# An antibody interface with a DUF2188 protein

Our target was a bacterial DUF2188 domain-containing protein. The site was a surface of strands and neighbouring loops, and the binder was an antibody Fv, made of paired heavy-chain and light-chain variable domains. Every structure and binding outcome here was predicted by a model, not measured.

The target sequence: MTKKDYHVVPQGESWAVKREGAVRASSLHSTQKDAIDAGKQLAQTNRTELVIHSPNGLIRDSDSYGNDPNPPKDKKH

The starting antibody: VH: QITLKESGPTLVKPTQTLTLTCTVSGFSLTSHQVNWIRQPPGKALEWLGVINSKGEADYNAAFMSRLTITKDNSKNQVVLTMNNMDPVDTATYYCARLLLEPGIVRFDYWGQGTLVTVSS VL: DIQMTQSPSSLSASVGDRVTITCKASQDIRKFVAWYQQKPGKAPKLLIYDASRLQTGVPDRFSGSGYGTDFTFTISSLQPEDIATYFCQQLYHNLVTFGQGTKLEIK

Here is the predicted structure of the unmutated complex.
């Protein structure tokens, strides 16, 4: 069973936390930092990745909260 | 049906400014990002830049001093302007849609491309 | 900047063969690799995204795998219409970089 990641994406003038495949955002935030903080909690709870997008839609960064024996260092929040 | 089509001059002299237009159909420029990508003959593709749904552009650092991307949402057009053309800029120029759905970022539709030759 | 080193640069195989192409990224790009097919005079066509996900309408003889820096693209049973150049592409760290391509021919 493939786990679905959470994404922090630009949405209008806000930042959305969206789960892969979901039509609606899990939450909306006025800043990317607040969206990342909320998305981190969801990714931790679901043991999956948080994927962070830039304003242009490209992927900036991601962090894994699964059962990775060598998780990446968390330097970019 | 989603389409992108590049149009503009096919021959440009060195030092001149290139202007290319990407006309899109089947999707809105207010909901999708459009990228410009080029391919010199026999070489790898080179990403030039992107314009987002809000009209903000980002560029490949190698080209950013010469490159401007703009759009007109009502005309379904994205415009590439590249200053100070040089023979090494001879390439096929593509516009491509960036599909951004939750969890998925990919270039799913490309224009057919237009060959731009830079020579004296 | 992130470099994508693709190998081999060219490959000759028979119909029905299993074909494998690799890409190596100069730094960790997680799963954020796509694979494209490009036929002469045509725009690239997306086959695989997120390292292993098949684009809609693409035959399932095409597959991909990898995570981090080492990625593999496979055609399980080569068909005559698969003659093309194949490119990997990364889109991590707010960058887009393409591999130099593998030219695939049928012998």
């Amino acid at each position: 069973m493939t786990k679905k990641d959470y994404h922090v994406v630009p949405q209008g003038e806000s930042w959305a936390v969206k789960r892969e495949g979901a039509v609606r955002a899990s939450s909306l935030h006025s800043t990317q930092k607040d969206a990342i903080d909320a998305g981190k909690q969801l990714a931790q709870t679901n043991r999956t990745e948080l994927v962070i997008h830039s304003p242009n839609g490209l992927i900036r960064d991601s962090d894994s909260y699964g059962n990775d024996p060598n998780p990446p260092k968390d330097k970019k929040h | 049906q989603i389409t992108l089509k590049e149009s503009g001059p096919t021959l440009v002299k060195p030092t001149q400014t290139l202007t290319l237009t990407c006309t899109v159909s089947g999707f809105s420029l207010t909901s999708h990002q459009v990228n410009w990508i080029r391919q010199p003959p026999g070489k790898a593709l080179e990403w030039l830049g992107v314009i987002n749904s809000k009209g903000e552009a980002d560029y490949n650092a190698a080209f950013m001093s010469r490159l401007t991307i703009t759009k007109d949402n009502s005309k379904n057009q994205v415009v590439l302007t590249m200053n100070n053309m040089d023979p090494v800029d001879t390439a096929t120029y593509y516009c491509a849609r960036l599909l951004l759905e939750p969890g998925i970022v990919r270039f799913d539709y490309w224009g057919q491309g237009t060959l731009v030759t830079v020579s004296s | 900047d992130i470099q994508m080193t693709q190998s081999p640069s060219s490959l000759s195989a028979s119909v029905g063969d299993r074909v494998t192409i690799t890409c190596k990224a100069s730094q960790d790009i997680r799963k954020f690799v796509a694979w494209y097919q490009q036929k002469p005079g045509k725009a690239p066509k997306l086959l695989i995204y997120d390292a292993s996900r098949l684009q809609t309408g693409v035959p399932d003889r095409f597959s991909g795998s990898g995570y981090g820096t080492d990625f593999t693209f496979t055609i399980s049973s080569l068909q005559p219409e698969d003659i093309a150049t194949y490119f990997c592409q990364q889109l991590y760290h707010n960058l887009v970089t393409f591999g130099q391509g593998t030219k695939l021919e049928i012998k």

Residues were numbered sequentially along each chain, without an antibody numbering scheme. At the outset, both chains met the target's loop from S54 to I59, and the light chain continued along the strand from R60 to S62. Each design was made from the best design so far, initially the starting antibody, and compared with it.

## The light-chain loops

We began with light-chain R53T, in CDR-L2, which left predicted binding about the same. Arginine had formed a salt bridge with target E20, whereas threonine found no lasting partner. Light-chain K31 took up a bridge to E20, which may have covered the loss.

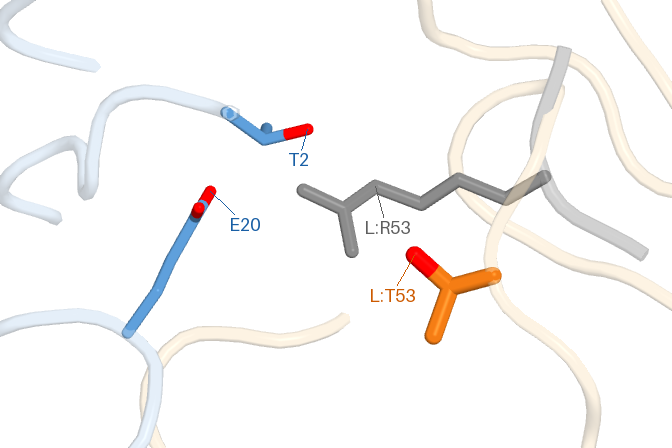
Light-chain R53T near target T2 and E20, with the old side chain gray, the new one orange and target residues blue. Only one of the repeated predictions is pictured each time, with dashes for its possible hydrogen bonds; some don't hold up in repeat predictions, and the text doesn't count them.

Light-chain N94I, in CDR-L3, was predicted to destabilize the complex greatly. Asparagine had hydrogen-bonded to target S54 and N56 while its backbone paired with that of I59. Isoleucine's side chain offered no hydrogen bonds, a likely cause, although the complex was too uncertain for its contacts to be described.

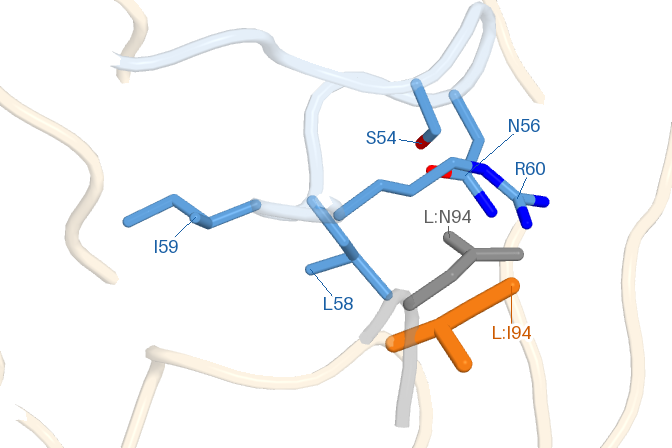
Light-chain N94I beside target S54, N56 and I59.

With light-chain Y92R, in the same loop, predicted binding hardly moved. Tyrosine had rested against target I59 and D61, hydrogen-bonding to D61 and the S62 backbone; arginine only grazed them. New salt bridges from light-chain R30 and K31 to target E49 and E20, respectively, perhaps compensated.

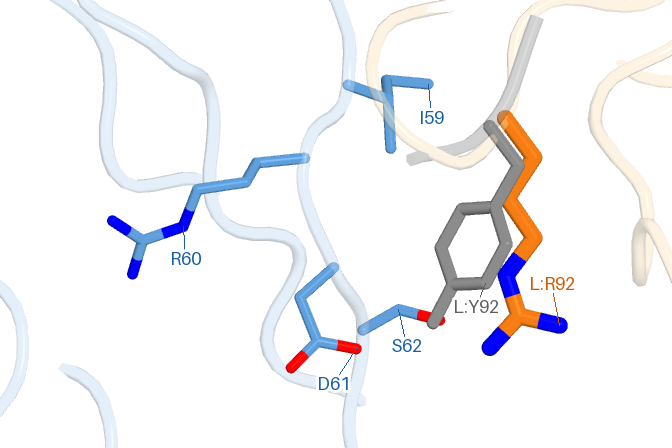
Light-chain Y92R along target I59 to S62.

Back in CDR-L2, light-chain R53Y was predicted neither to stabilize nor to destabilize the complex. Like threonine, tyrosine gave up the bridge to target E20 without settling on another contact, and light-chain K31 again stepped in. The arginine therefore seemed replaceable.

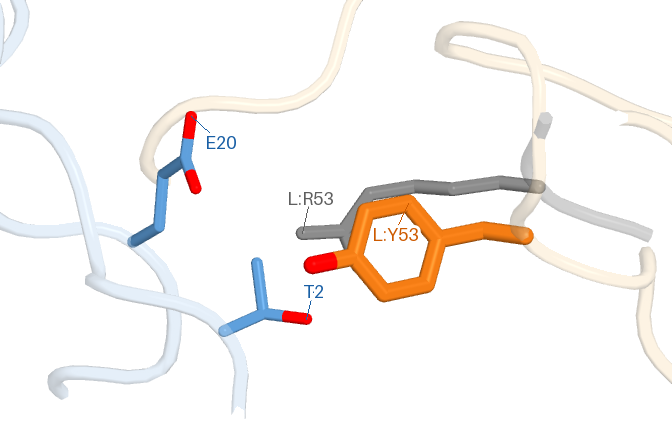
Light-chain R53Y with target T2 and E20.

## The heavy-chain loops

The next design paired heavy-chain N52V, in CDR-H2, with heavy-chain L100I, in CDR-H3, and predicted binding stayed level. Valine traded asparagine's hydrogen bond to the target P55 backbone for contact with N56. Isoleucine lay against target G57, as leucine had, and the heavy-chain G103 backbone gained a hydrogen bond to target H53. Small gains and losses may have cancelled.

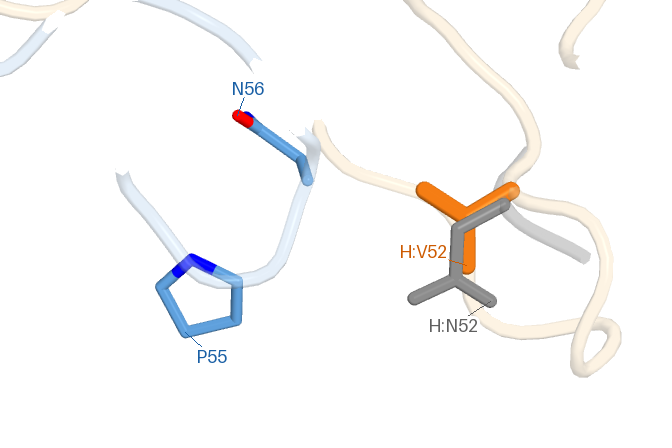
Heavy-chain N52V beside target P55 and N56.

Heavy-chain V105T, in CDR-H3, made little difference to predicted stability. Valine had touched target H53 and I59, while threonine, similar in shape but more polar, kept only H53. That particular contact with I59 apparently mattered little.

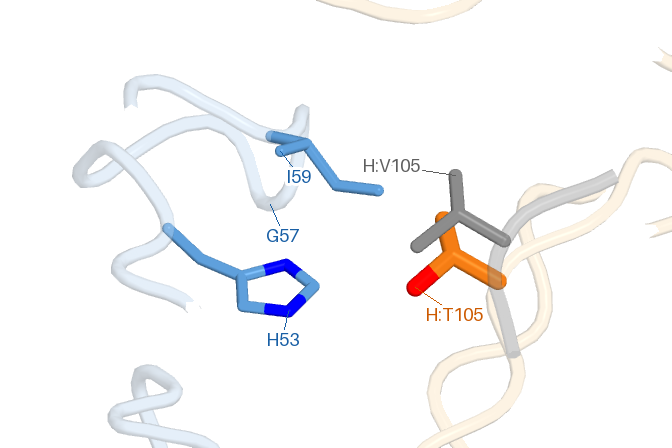
Heavy-chain V105T near target H53, G57 and I59.

For heavy-chain P102I, also in CDR-H3, predicted binding was essentially unchanged. Proline had leaned on target K18, and isoleucine merely brushed K18, E20, G21 and A22. This largely polar patch probably had little to offer a bigger hydrophobic side chain.

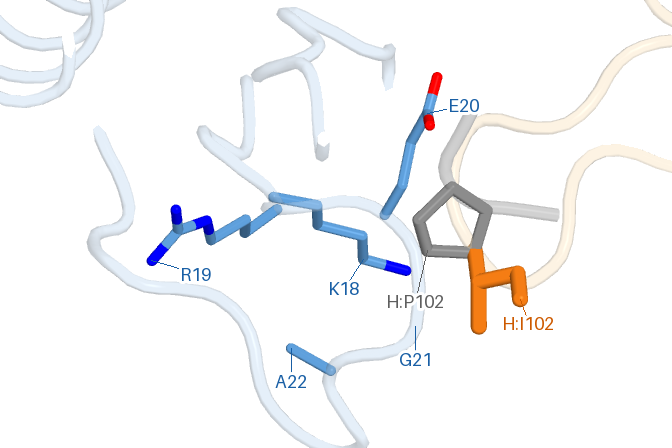
Heavy-chain P102I beside target K18 to A22.

## CDR-L3 and CDR-H3 along the strands

Light-chain N94M made predicted binding much weaker. The model could not place this antibody reliably, so no new contacts could be read. Methionine was flexible and unbranched, yet fared like isoleucine, suggesting that the trouble lay in losing asparagine's hydrogen bonds to target S54 and N56, rather than in branching.

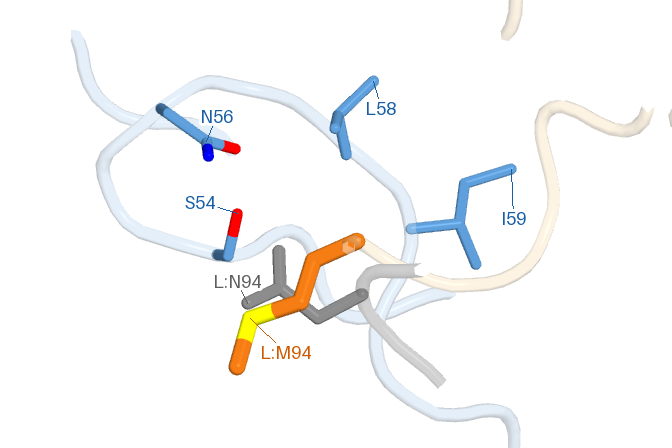
Light-chain N94M with target S54, N56, L58 and I59.

Next door, light-chain H93Y had no appreciable effect on predicted binding. Histidine's hydrogen bond to the target R60 backbone disappeared, but the backbone pairing with target I59 survived. That pairing needed no particular side chain, which may explain the tolerance.

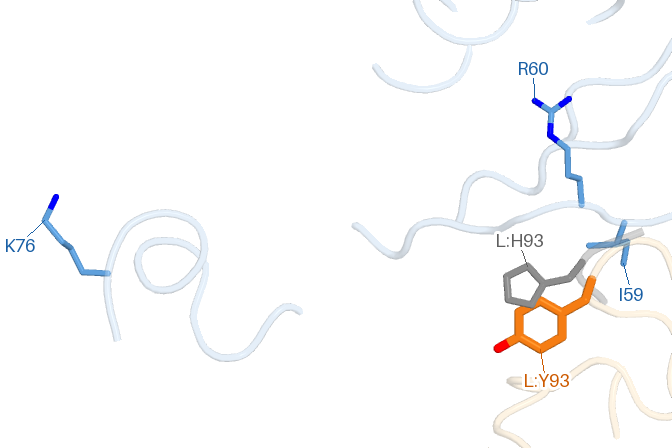
Light-chain H93Y near target I59 and R60.

Heavy-chain G103Y, in CDR-H3, left the modelled complex about as stable as before. Tyrosine kept glycine's backbone hydrogen bond to target H7, settled against H7, V9 and K18, and hydrogen-bonded to K18. Why these additions brought no benefit was unclear. The starting antibody remained the best design so far.

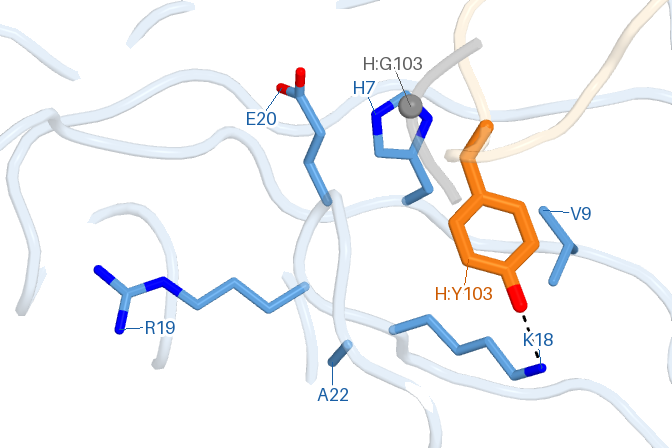
Heavy-chain G103Y among target H7, V9 and K18.

Light-chain H93K was predicted to stabilize the complex, and this became the best design so far. Lysine kept the backbone pairing with target I59 and exchanged the hydrogen bond to R60 for a salt bridge with D61. Meanwhile, light-chain Y92 lost its hydrogen bond to target D61 and gained packing against S62. Recall that tyrosine at position 93 had made no difference: the gain probably came from placing a positive charge beside the target's aspartate.

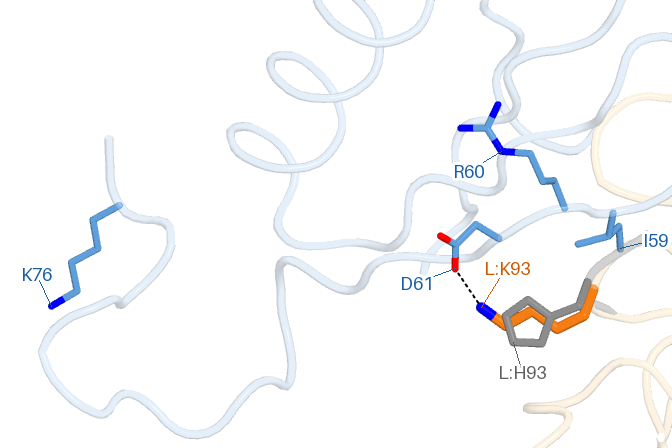
Light-chain H93K beside target I59, R60 and D61.

On that background, light-chain N94E weakened predicted binding and was not kept. Glutamate preserved the backbone pairing with target I59 and formed a salt bridge with R60, but only rested against S54, where asparagine had made a hydrogen bond. The new charge pair apparently could not replace the fit of the shorter, neutral amide.

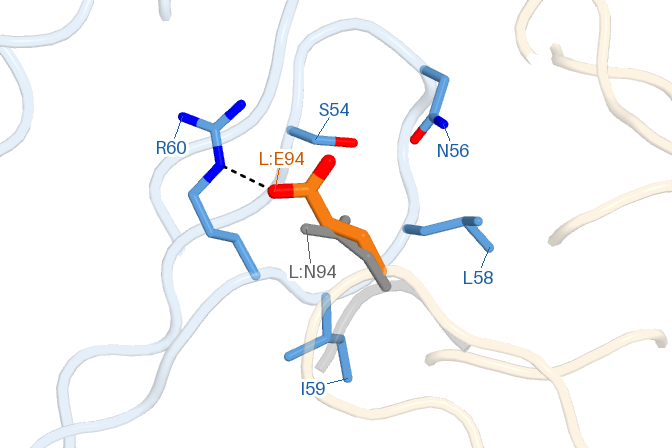
Light-chain N94E near target S54, I59 and R60.

## Around the target's G21 and N56 loops

Heavy-chain N52D and P102N came together, and predicted binding was stronger. Aspartate gave up the hydrogen bond to the target P55 backbone and lay against N56. At position 102, proline had by now only skimmed target E20, G21 and A22; asparagine nestled against G21 and A22, with a hydrogen bond between its backbone and that of G21.

Elsewhere, heavy-chain Q33 met target N56, and salt bridges joined heavy-chain K54 to target E13 and light-chain R30 to target E49, while light-chain F32 left target S62. A closer fit of several loops may have helped, but neither substitution was tested alone, so neither could take the credit. Both joined light-chain K93 in the best design so far.

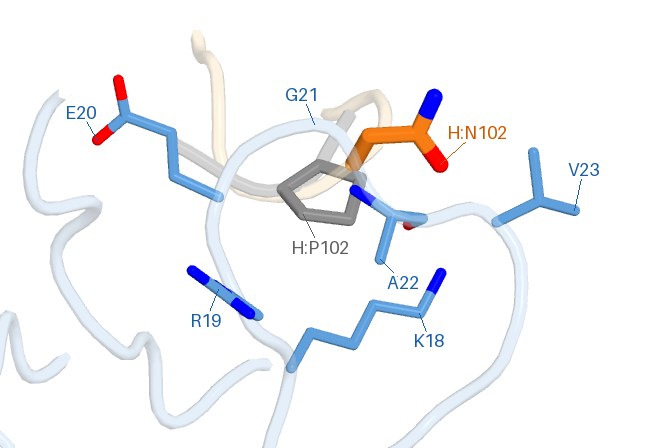
Heavy-chain P102N with target G21, A22 and V23.

Light-chain N94L was predicted to destabilize that complex severely. Leucine touched target L58, but asparagine's hydrogen bond to S54, backbone pairing with I59 and contact with R60 were all gone. Light-chain Y92 also lost its hold on target I59, D61 and S62. Despite a few new contacts elsewhere, the substitution seemed to unseat this stretch of CDR-L3.

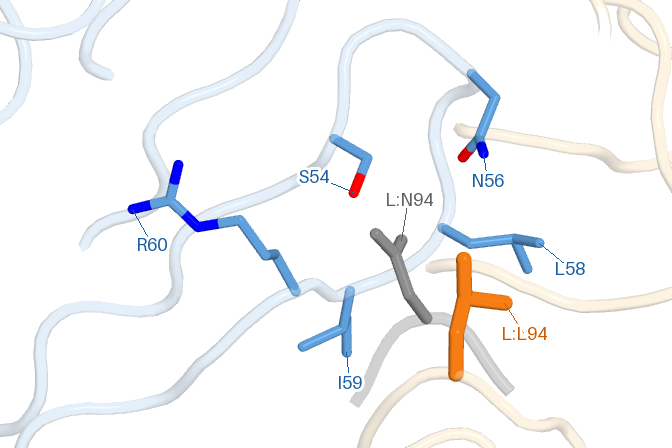
Light-chain N94L among target S54, L58, I59 and R60.

Predicted binding was weaker with heavy-chain D58Y, in CDR-H2, so the best design so far stood. Aspartate had hydrogen-bonded to target N56, whereas tyrosine simply lay against it. The target's amide was probably better served by a compact hydrogen-bond acceptor than by a bulky ring.

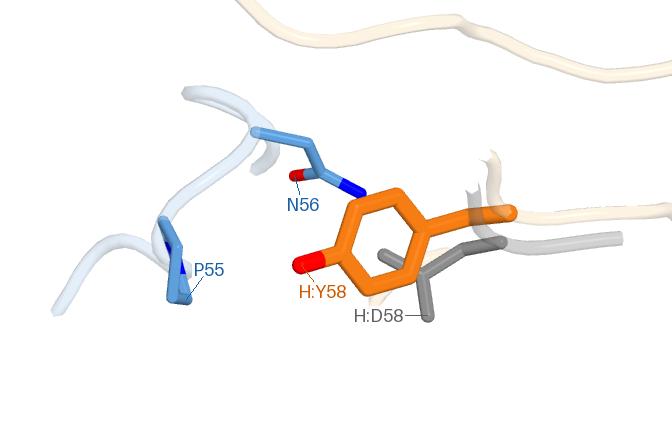
Heavy-chain D58Y beside target P55 and N56.

Heavy-chain Q33S, in CDR-H1, strengthened predicted binding and was kept. Glutamine had rested against target N56, and the smaller serine hydrogen-bonded to that residue's backbone. Heavy-chain V105 also regained contact with target H53, while light-chain V96 lost contact with target L58. A short side chain bearing a hydroxyl plausibly suited the close approach to this loop.

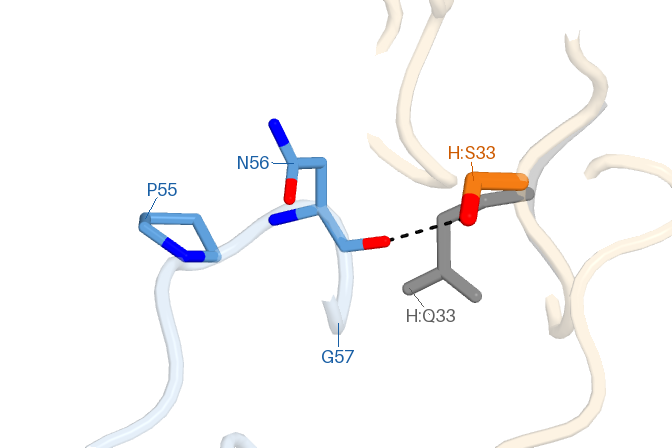
Heavy-chain Q33S near target P55, N56 and G57.

## The interface as a whole

The best design overall carried heavy-chain Q33S, N52D and P102N with light-chain H93K. Its predicted binding was much stronger than the starting antibody's, and its interface was modelled with confidence.

Its sequence: VH: QITLKESGPTLVKPTQTLTLTCTVSGFSLTSHSVNWIRQPPGKALEWLGVIDSKGEADYNAAFMSRLTITKDNSKNQVVLTMNNMDPVDTATYYCARLLLENGIVRFDYWGQGTLVTVSS VL: DIQMTQSPSSLSASVGDRVTITCKASQDIRKFVAWYQQKPGKAPKLLIYDASRLQTGVPDRFSGSGYGTDFTFTISSLQPEDIATYFCQQLYKNLVTFGQGTKLEIK

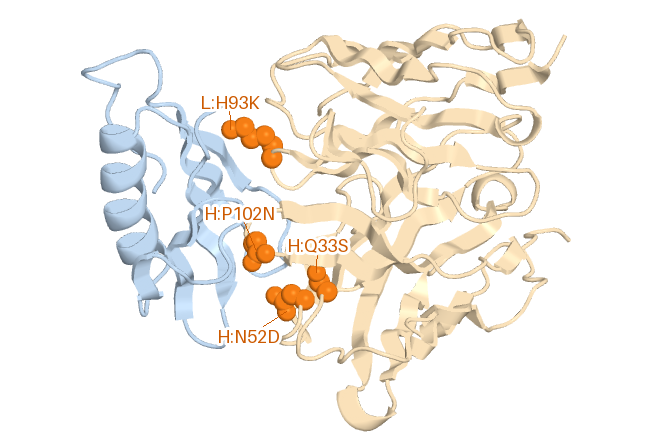
The whole final complex, with the target pale blue, the antibody pale orange and side chains that differ from the start as orange spheres.

So what did this target want from a binder? Above all, the predictions favored well-fitted polar partners along target S54 to D61: asparagine at light-chain 94 for S54, lysine at light-chain 93 for D61, and both of their backbones paired with I59. Around target N56, they favored short polar side chains, serine at heavy-chain 33 and aspartate at heavy-chain 58. Heavy-chain D52 and N102 were favored as a pair, the latter reaching the target's G21 loop.

Hydrophobic cover came from heavy-chain W47 and L98 over target L58, and light-chain F32 over target V51 and I59, though these positions were never varied. Light-chain 53 and 92 and heavy-chain 103 and 105 tolerated the substitutions tried. The changes to avoid, by these predictions, were tyrosine at heavy-chain 58, glutamate at light-chain 94 and, most of all, a hydrophobic side chain in place of that light-chain asparagine.